User: The target is phosphocarrier protein NPr from Pseudomonadota: MTTAVLKIENIKGLHARASAKLVEVVERFDADATVRKDGETASGDSIMGLLMLAASIGTYIEVETRGPDAEPLLAAITALVADKFGEGD

The starting nanobody, numbered sequentially like the target: QVQLQESGGGLVQPGGSLRLSCAASGLTVSNIMASWYRQAPGKERELVATTISRYNFTQYADSVKGRFTISRDNAKNTVSLQMNSLKPEDTAVYYCNLRDIEYRRSENYWGQGTQVTVSS

Model: All structures and binding outcomes here are computer predictions, not measurements.

User: How does a design with Y55W, R105P and S106Y fare against the starting binder?

Model: It is predicted to fare worse. The binder's Tyr55, in CDR2, lies against target Ala79 and Asp83, while in CDR3 Ser106 grazes target Arg28 and Arg105 makes no steady contact. The variant has no reliable pose to explain the loss, so the start remains the running best.

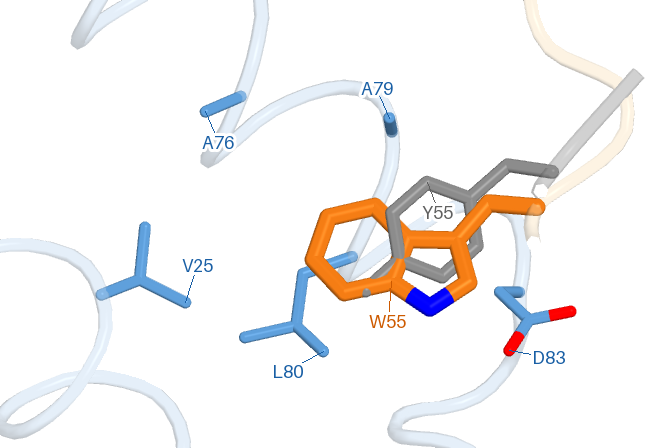
Y55W near target Ala79 and Asp83, with the old side chain gray, the new one orange and target residues blue. Only one of the repeated predictions is pictured each time, with dashes for its possible hydrogen bonds; the text follows the consensus of the predictions, so the two can differ.

User: Do Y55W, F57I and R99L weaken or strengthen the association?

Model: They greatly strengthen it in the prediction, and the pose shifts. Trp55 moves to target Val25, Arg28 and Phe29 and hydrogen-bonds to Glu24. Phe57 touched target Ala75, Thr78 and Ala79; Ile57 meets Ala79, Leu80 and Asp83. Leu99 gives up arginine's salt bridge to target Asp69, keeps Phe29 and adds Pro72.

The binder's Met33 also gains target Ala75 and Ala76, and its framework Arg45 pairs with Glu71. Better coverage of nonpolar surface probably helps, though no substitution is isolated. This becomes the running best.

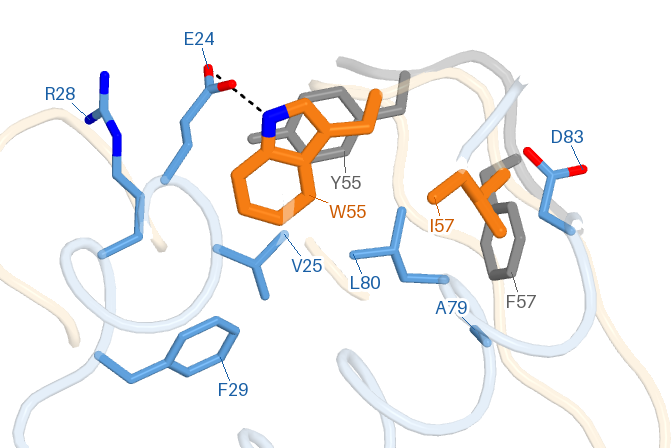
Y55W and F57I near target Val25, Phe29 and Leu80, with the old binder overlaid on the new pose.

User: Is I52R worse at binding than the running best?

Model: Yes, predicted binding is far worse. Ile52, in CDR2, rests on target Ala76, and with arginine no dependable pose emerges. A long, charged side chain probably suits that small nonpolar spot poorly.

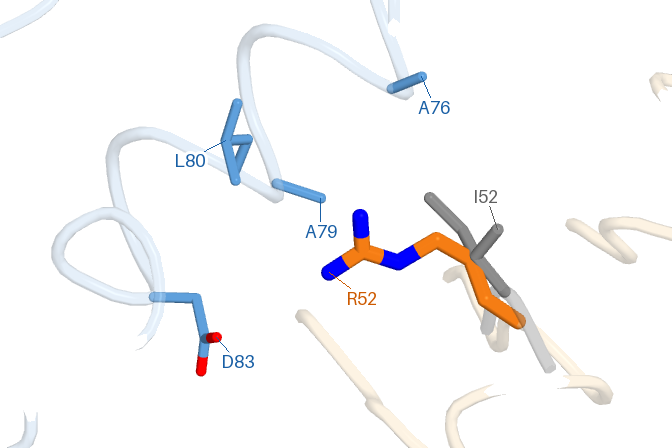
I52R near target Ala76 and Ala79, overlaid on the earlier pose.

User: How does I52T compare?

Model: It is expected to fare far worse, also without a trustworthy pose. Threonine is branched like isoleucine but smaller and polar, suggesting that target Ala76 needs a substantial hydrophobic partner.

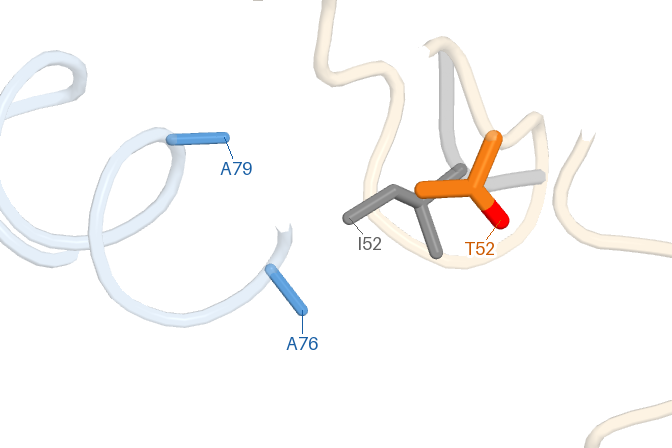
I52T near target Ala76 and Ala79.

User: What do R54Q, Q59V and I101E do to the association?

Model: They weaken it sharply in the model. Gln54 replaces a like-charge contact with target Arg28 by a hydrogen bond, Val59 keeps glutamine's contacts with Ala79 and Ala82, and Glu101 loses isoleucine's contact with Phe29. Trp55 also leaves target Arg28 and Phe29, and Ile57 leaves Leu80. That lost packing may outweigh the new bond.

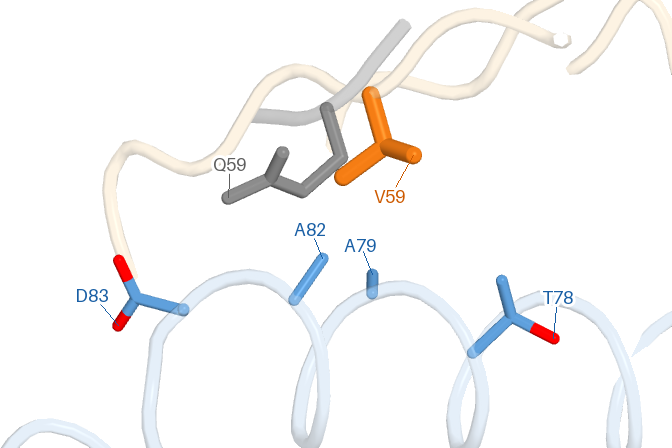
Q59V near target Ala79 and Ala82.

User: Does M33I bind worse than the running best?

Model: Yes, far worse by prediction, with no convincing pose. Met33, in CDR1, spans target Phe29, Pro72, Ala75 and Ala76. Isoleucine is also hydrophobic, but may lack the reach and flexibility to cover them.

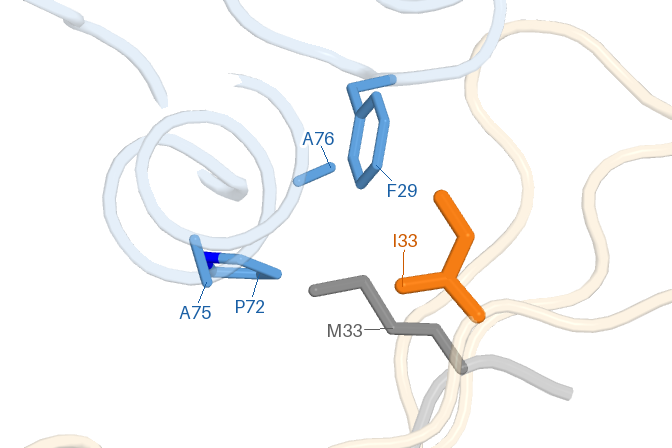
M33I near target Phe29, Pro72, Ala75 and Ala76.

User: How does a design with T50R, R54K and I57N fare?

Model: Far worse in the prediction, and the pose moves. Arg50 leans on target Ala75, which threonine only brushed. Lys54 leaves Arg28 and just grazes Glu24, while Asn57 keeps Ala79 but loses Leu80 and Asp83. Although Trp55 finds new partners, Met33 loses target Ala75 and Ala76, and the Arg45 salt bridge breaks. These polar residues seem to unsettle the hydrophobic fit.

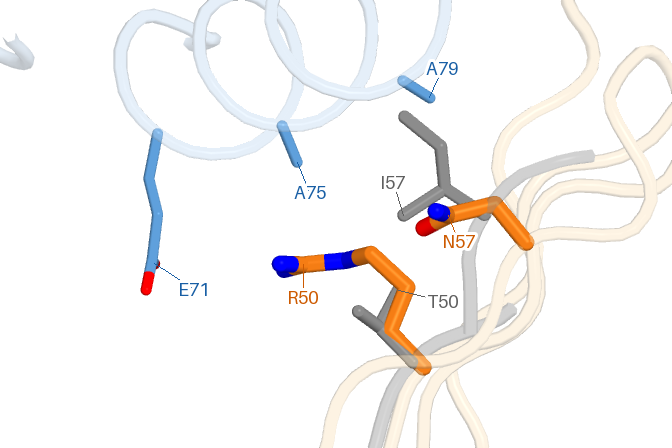
I57N and T50R near target Ala75 and Ala79, with the old binder overlaid on the new pose.

User: Do R54K, W55Y and I57F strengthen or weaken binding?

Model: Predicted binding weakens greatly, and the model settles on no pose. Arg54 lay against target Arg28, Trp55 around Val25, and Ile57 against Leu80. Restoring the original aromatics may spoil that fit, though Lys54 could contribute.

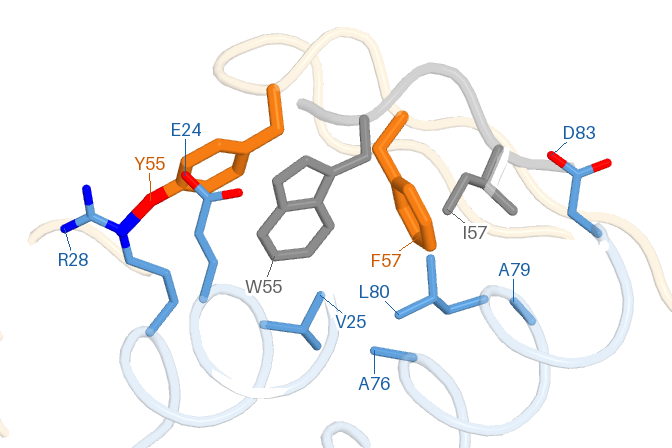
W55Y and I57F near target Val25, Arg28 and Leu80.

User: Is a design with R54S, I57V and Y103F worse?

Model: Yes, it is computed to be far worse. Ser54 loses target Arg28, the shorter Val57 misses Leu80, and Phe103 skims Arg28 as tyrosine did. Trp55 trades target Arg28 and Phe29 for Leu80. CDR3 gains hydrogen bonds through Arg105 and Asn108 but loses one from Ser106, and apparently cannot offset the altered packing.

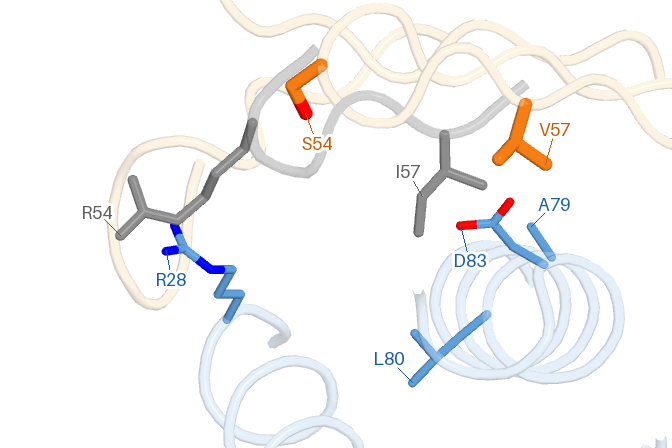
I57V and R54S near target Arg28 and Leu80.

User: How do W55Y, I57F and N108T fare together?

Model: Far worse, the model predicts, with no credible pose. Asn108 touched target Pro72, so its replacement may matter. Still, this aromatic pair fares badly again, which suggests that tryptophan and isoleucine better fit the surface from target Val25 to Leu80.

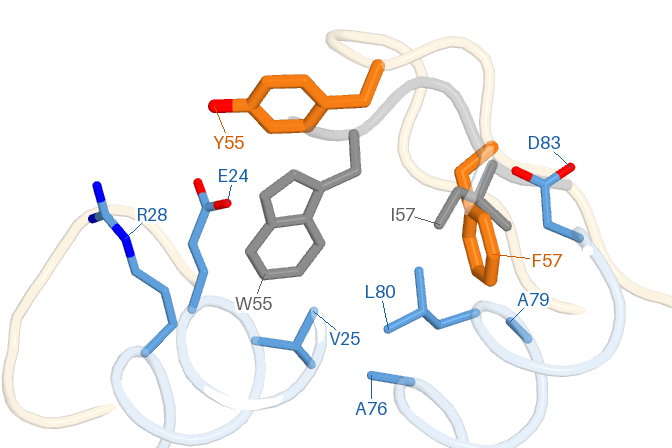
W55Y and I57F near target Val25 and Leu80, overlaid on the earlier pose.

User: Do I52Y, I57N and Y103M weaken or strengthen the association?

Model: They are expected to weaken it greatly, and the pose is uncertain. Tyr103 hardly reached target Arg28, whereas the isoleucines covered Ala76, Ala79 and Leu80. A bulky ring and a polar amide plausibly match that patch poorly.

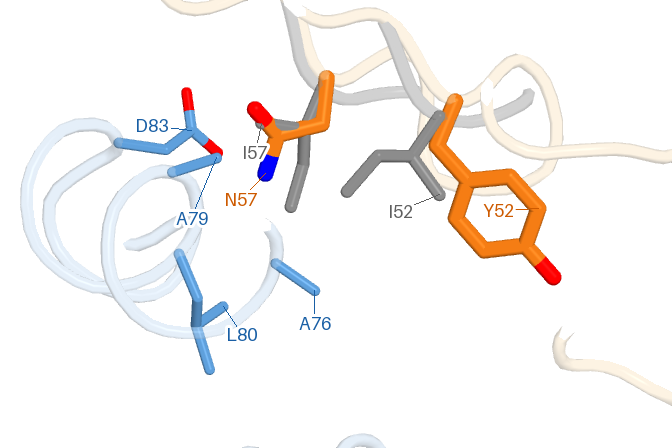
I57N and I52Y near target Ala76 and Leu80, overlaid on the earlier pose.

User: Is binding worse with M33E, Q59M and Y103W?

Model: Yes, far worse as modelled. Glu33 keeps target Phe29 and Pro72 but loses Ala75 and Ala76. Met59 keeps Ala79 and exchanges Ala82 for Thr78, while Trp103 loses the faint touch on Arg28. A charge on the nonpolar patch is a likely cost, though not isolated here.

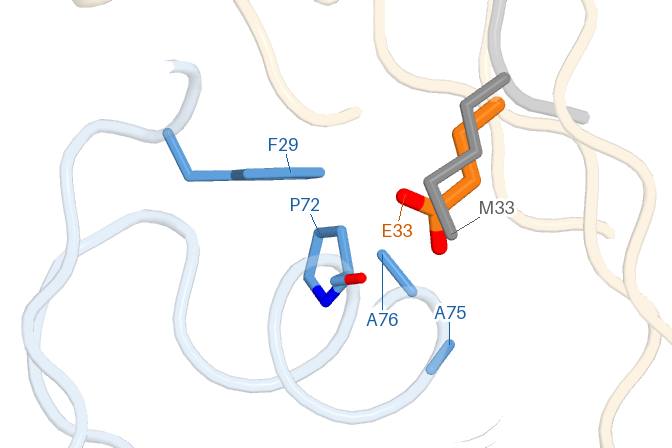
M33E near target Phe29, Pro72, Ala75 and Ala76.

User: How does a design with R54M, I57P and I101V compare?

Model: It is predicted to fare far worse. The old residues touched target Arg28, Leu80 and Phe29, respectively, and the variant has no dependable pose. Proline might distort CDR2, but the contacts cannot settle the cause.

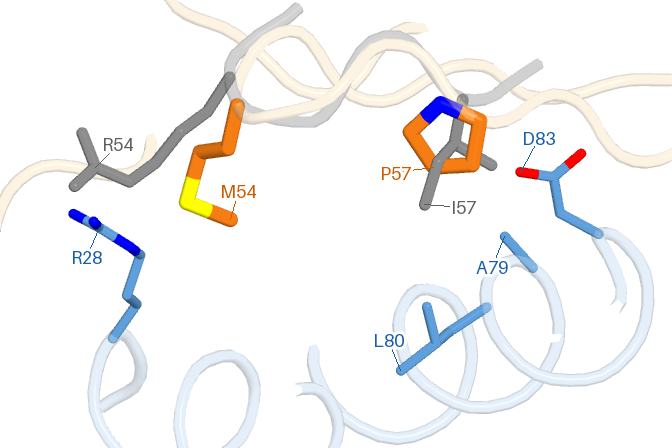
I57P and R54M near target Arg28 and Leu80.

User: What do Q59L, S106R and N108D do to the association?

Model: They weaken it greatly in the prediction, leaving no clear pose. Gln59 touched target Ala79 and Ala82, Ser106 hydrogen-bonded to Asp69 and the Asp30 backbone, and Asn108 met Pro72. Asp108 might be repelled by this acidic region, although that is only an inference.

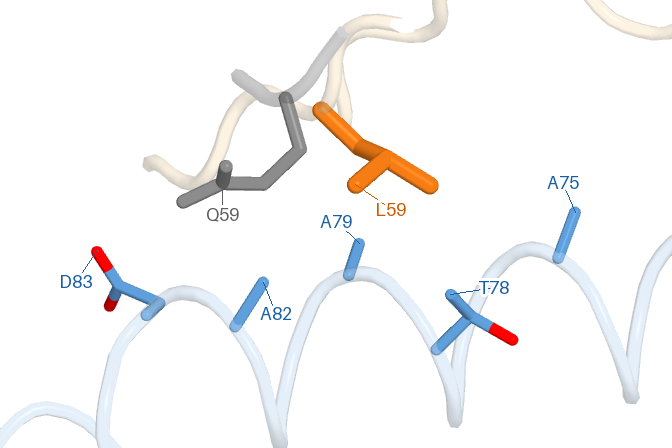
Q59L near target Ala79 and Ala82.

User: Is M33L worse than the running best?

Model: Yes, its predicted binding is far worse. Leucine keeps target Phe29 and Ala76 but loses Pro72 and Ala75. Arg54 switches from target Arg28 to a salt bridge with Glu24, and Trp55 loses Arg28 and Phe29. New contacts from the binder's Thr50 and Asn97 do not appear to compensate. Methionine's long, unbranched, uncharged side chain seems to matter.

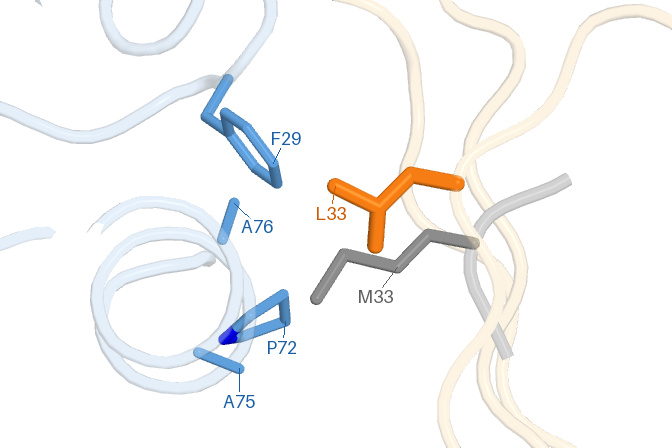
M33L near target Phe29, Pro72, Ala75 and Ala76.

User: How do Q59N, R105P and S106Y fare?

Model: They are predicted to fare better, giving a new running best. Asn59 keeps target Ala79 but loses Ala82, and Pro105, like arginine, makes no steady contact. Tyr106 rests against target Asp30 in place of serine's hydrogen bonds. Asn108 gains a hydrogen bond to target Asp69, while Trp55 loses Phe29.

These exchanges do not clearly explain the gain, though proline may stiffen CDR3. The same CDR3 pair appeared in a poorer design earlier, so context seems important.

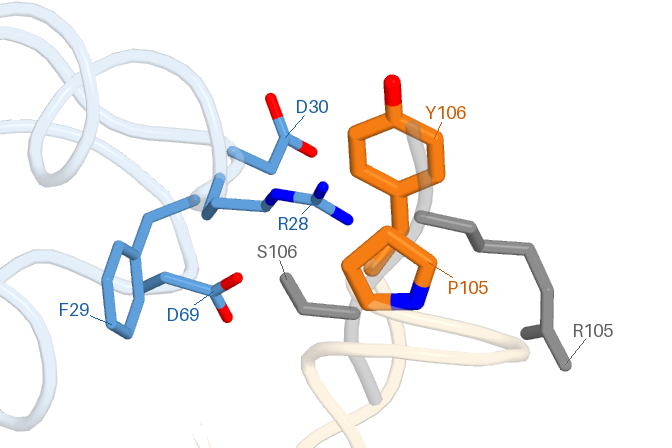
S106Y and R105P near target Asp30 and Asp69.

User: Do S35G, L99D and N108Y strengthen or weaken the association?

Model: They weaken it greatly in the model, with no reliable pose. Ser35 brushed target Ala75, Leu99 covered Phe29 and Pro72, and Asn108 touched Pro72 and bonded to Asp69. Aspartate probably suits that nonpolar site poorly, and tyrosine may crowd its edge.

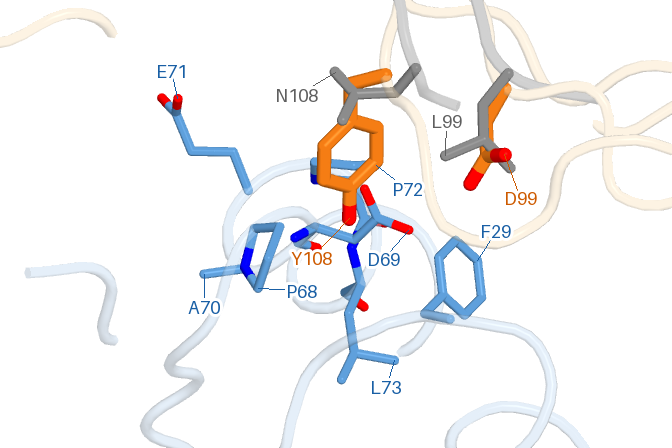
N108Y and L99D near target Phe29, Asp69 and Pro72, overlaid on the earlier pose.

User: Is I101E alone worse than the running best?

Model: No, it is predicted to be far better, and it is carried forward. Ile101 touched target Phe29 and made a backbone hydrogen bond to Arg28, whereas Glu101 has no steady contact. The benefit seems indirect: Arg104 gains a salt bridge with target Glu27, Pro105 reaches Phe29, and Trp55 lies against Glu24. CDR3 may settle differently than in the earlier design containing I101E, which lacked Pro105 and Tyr106 and carried other changes.

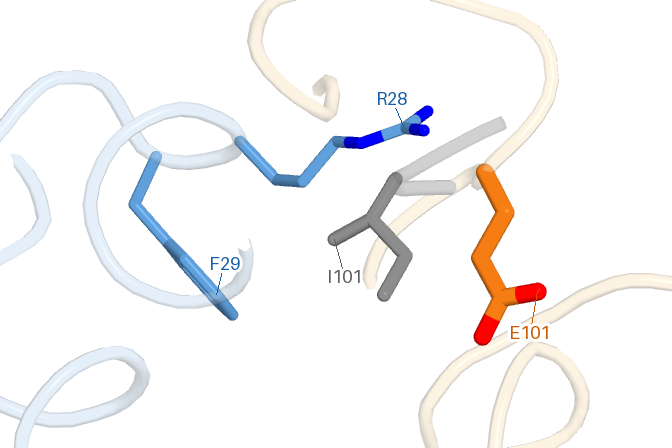
I101E near target Arg28 and Phe29.

User: Which design is best overall, and what does this target want?

Model: The best carries Y55W, F57I, Q59N, R99L, I101E, R105P and S106Y: QVQLQESGGGLVQPGGSLRLSCAASGLTVSNIMASWYRQAPGKERELVATTISRWNITNYADSVKGRFTISRDNAKNTVSLQMNSLKPEDTAVYYCNLLDEEYRPYENYWGQGTQVTVSS

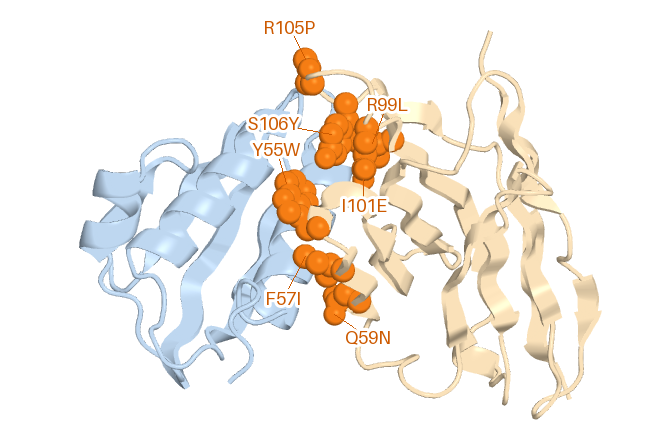
The final complex, with the target pale blue, the binder pale orange and side chains changed from the start as orange spheres.

Its modelled interface is confident, and its predicted binding is far better than the start's.

The predictions favor well-fitted hydrophobic side chains at the center: Met33 across target Phe29, Pro72, Ala75 and Ala76, Ile52 on Ala76, Ile57 on Ala79 and Leu80, and Leu99 on Phe29 and Pro72. Trp55 supplies a broad ring against target Glu24, Val25 and Arg28. Single substitutions support positions 33 and 52 most directly.

At the rim, they favor polar partners: Arg45 for target Glu71, Arg104 for Glu27 and Asn108 for Asp69. Pro105 and Tyr106 cover target Phe29 and its neighbors, apparently helped by Glu101.

They disfavor branched or charged replacements for Met33, polar residues at 52 and 57, and restoring Tyr55 with Phe57. They also lean toward keeping Arg54 despite its like charge with target Arg28, although it is never replaced alone.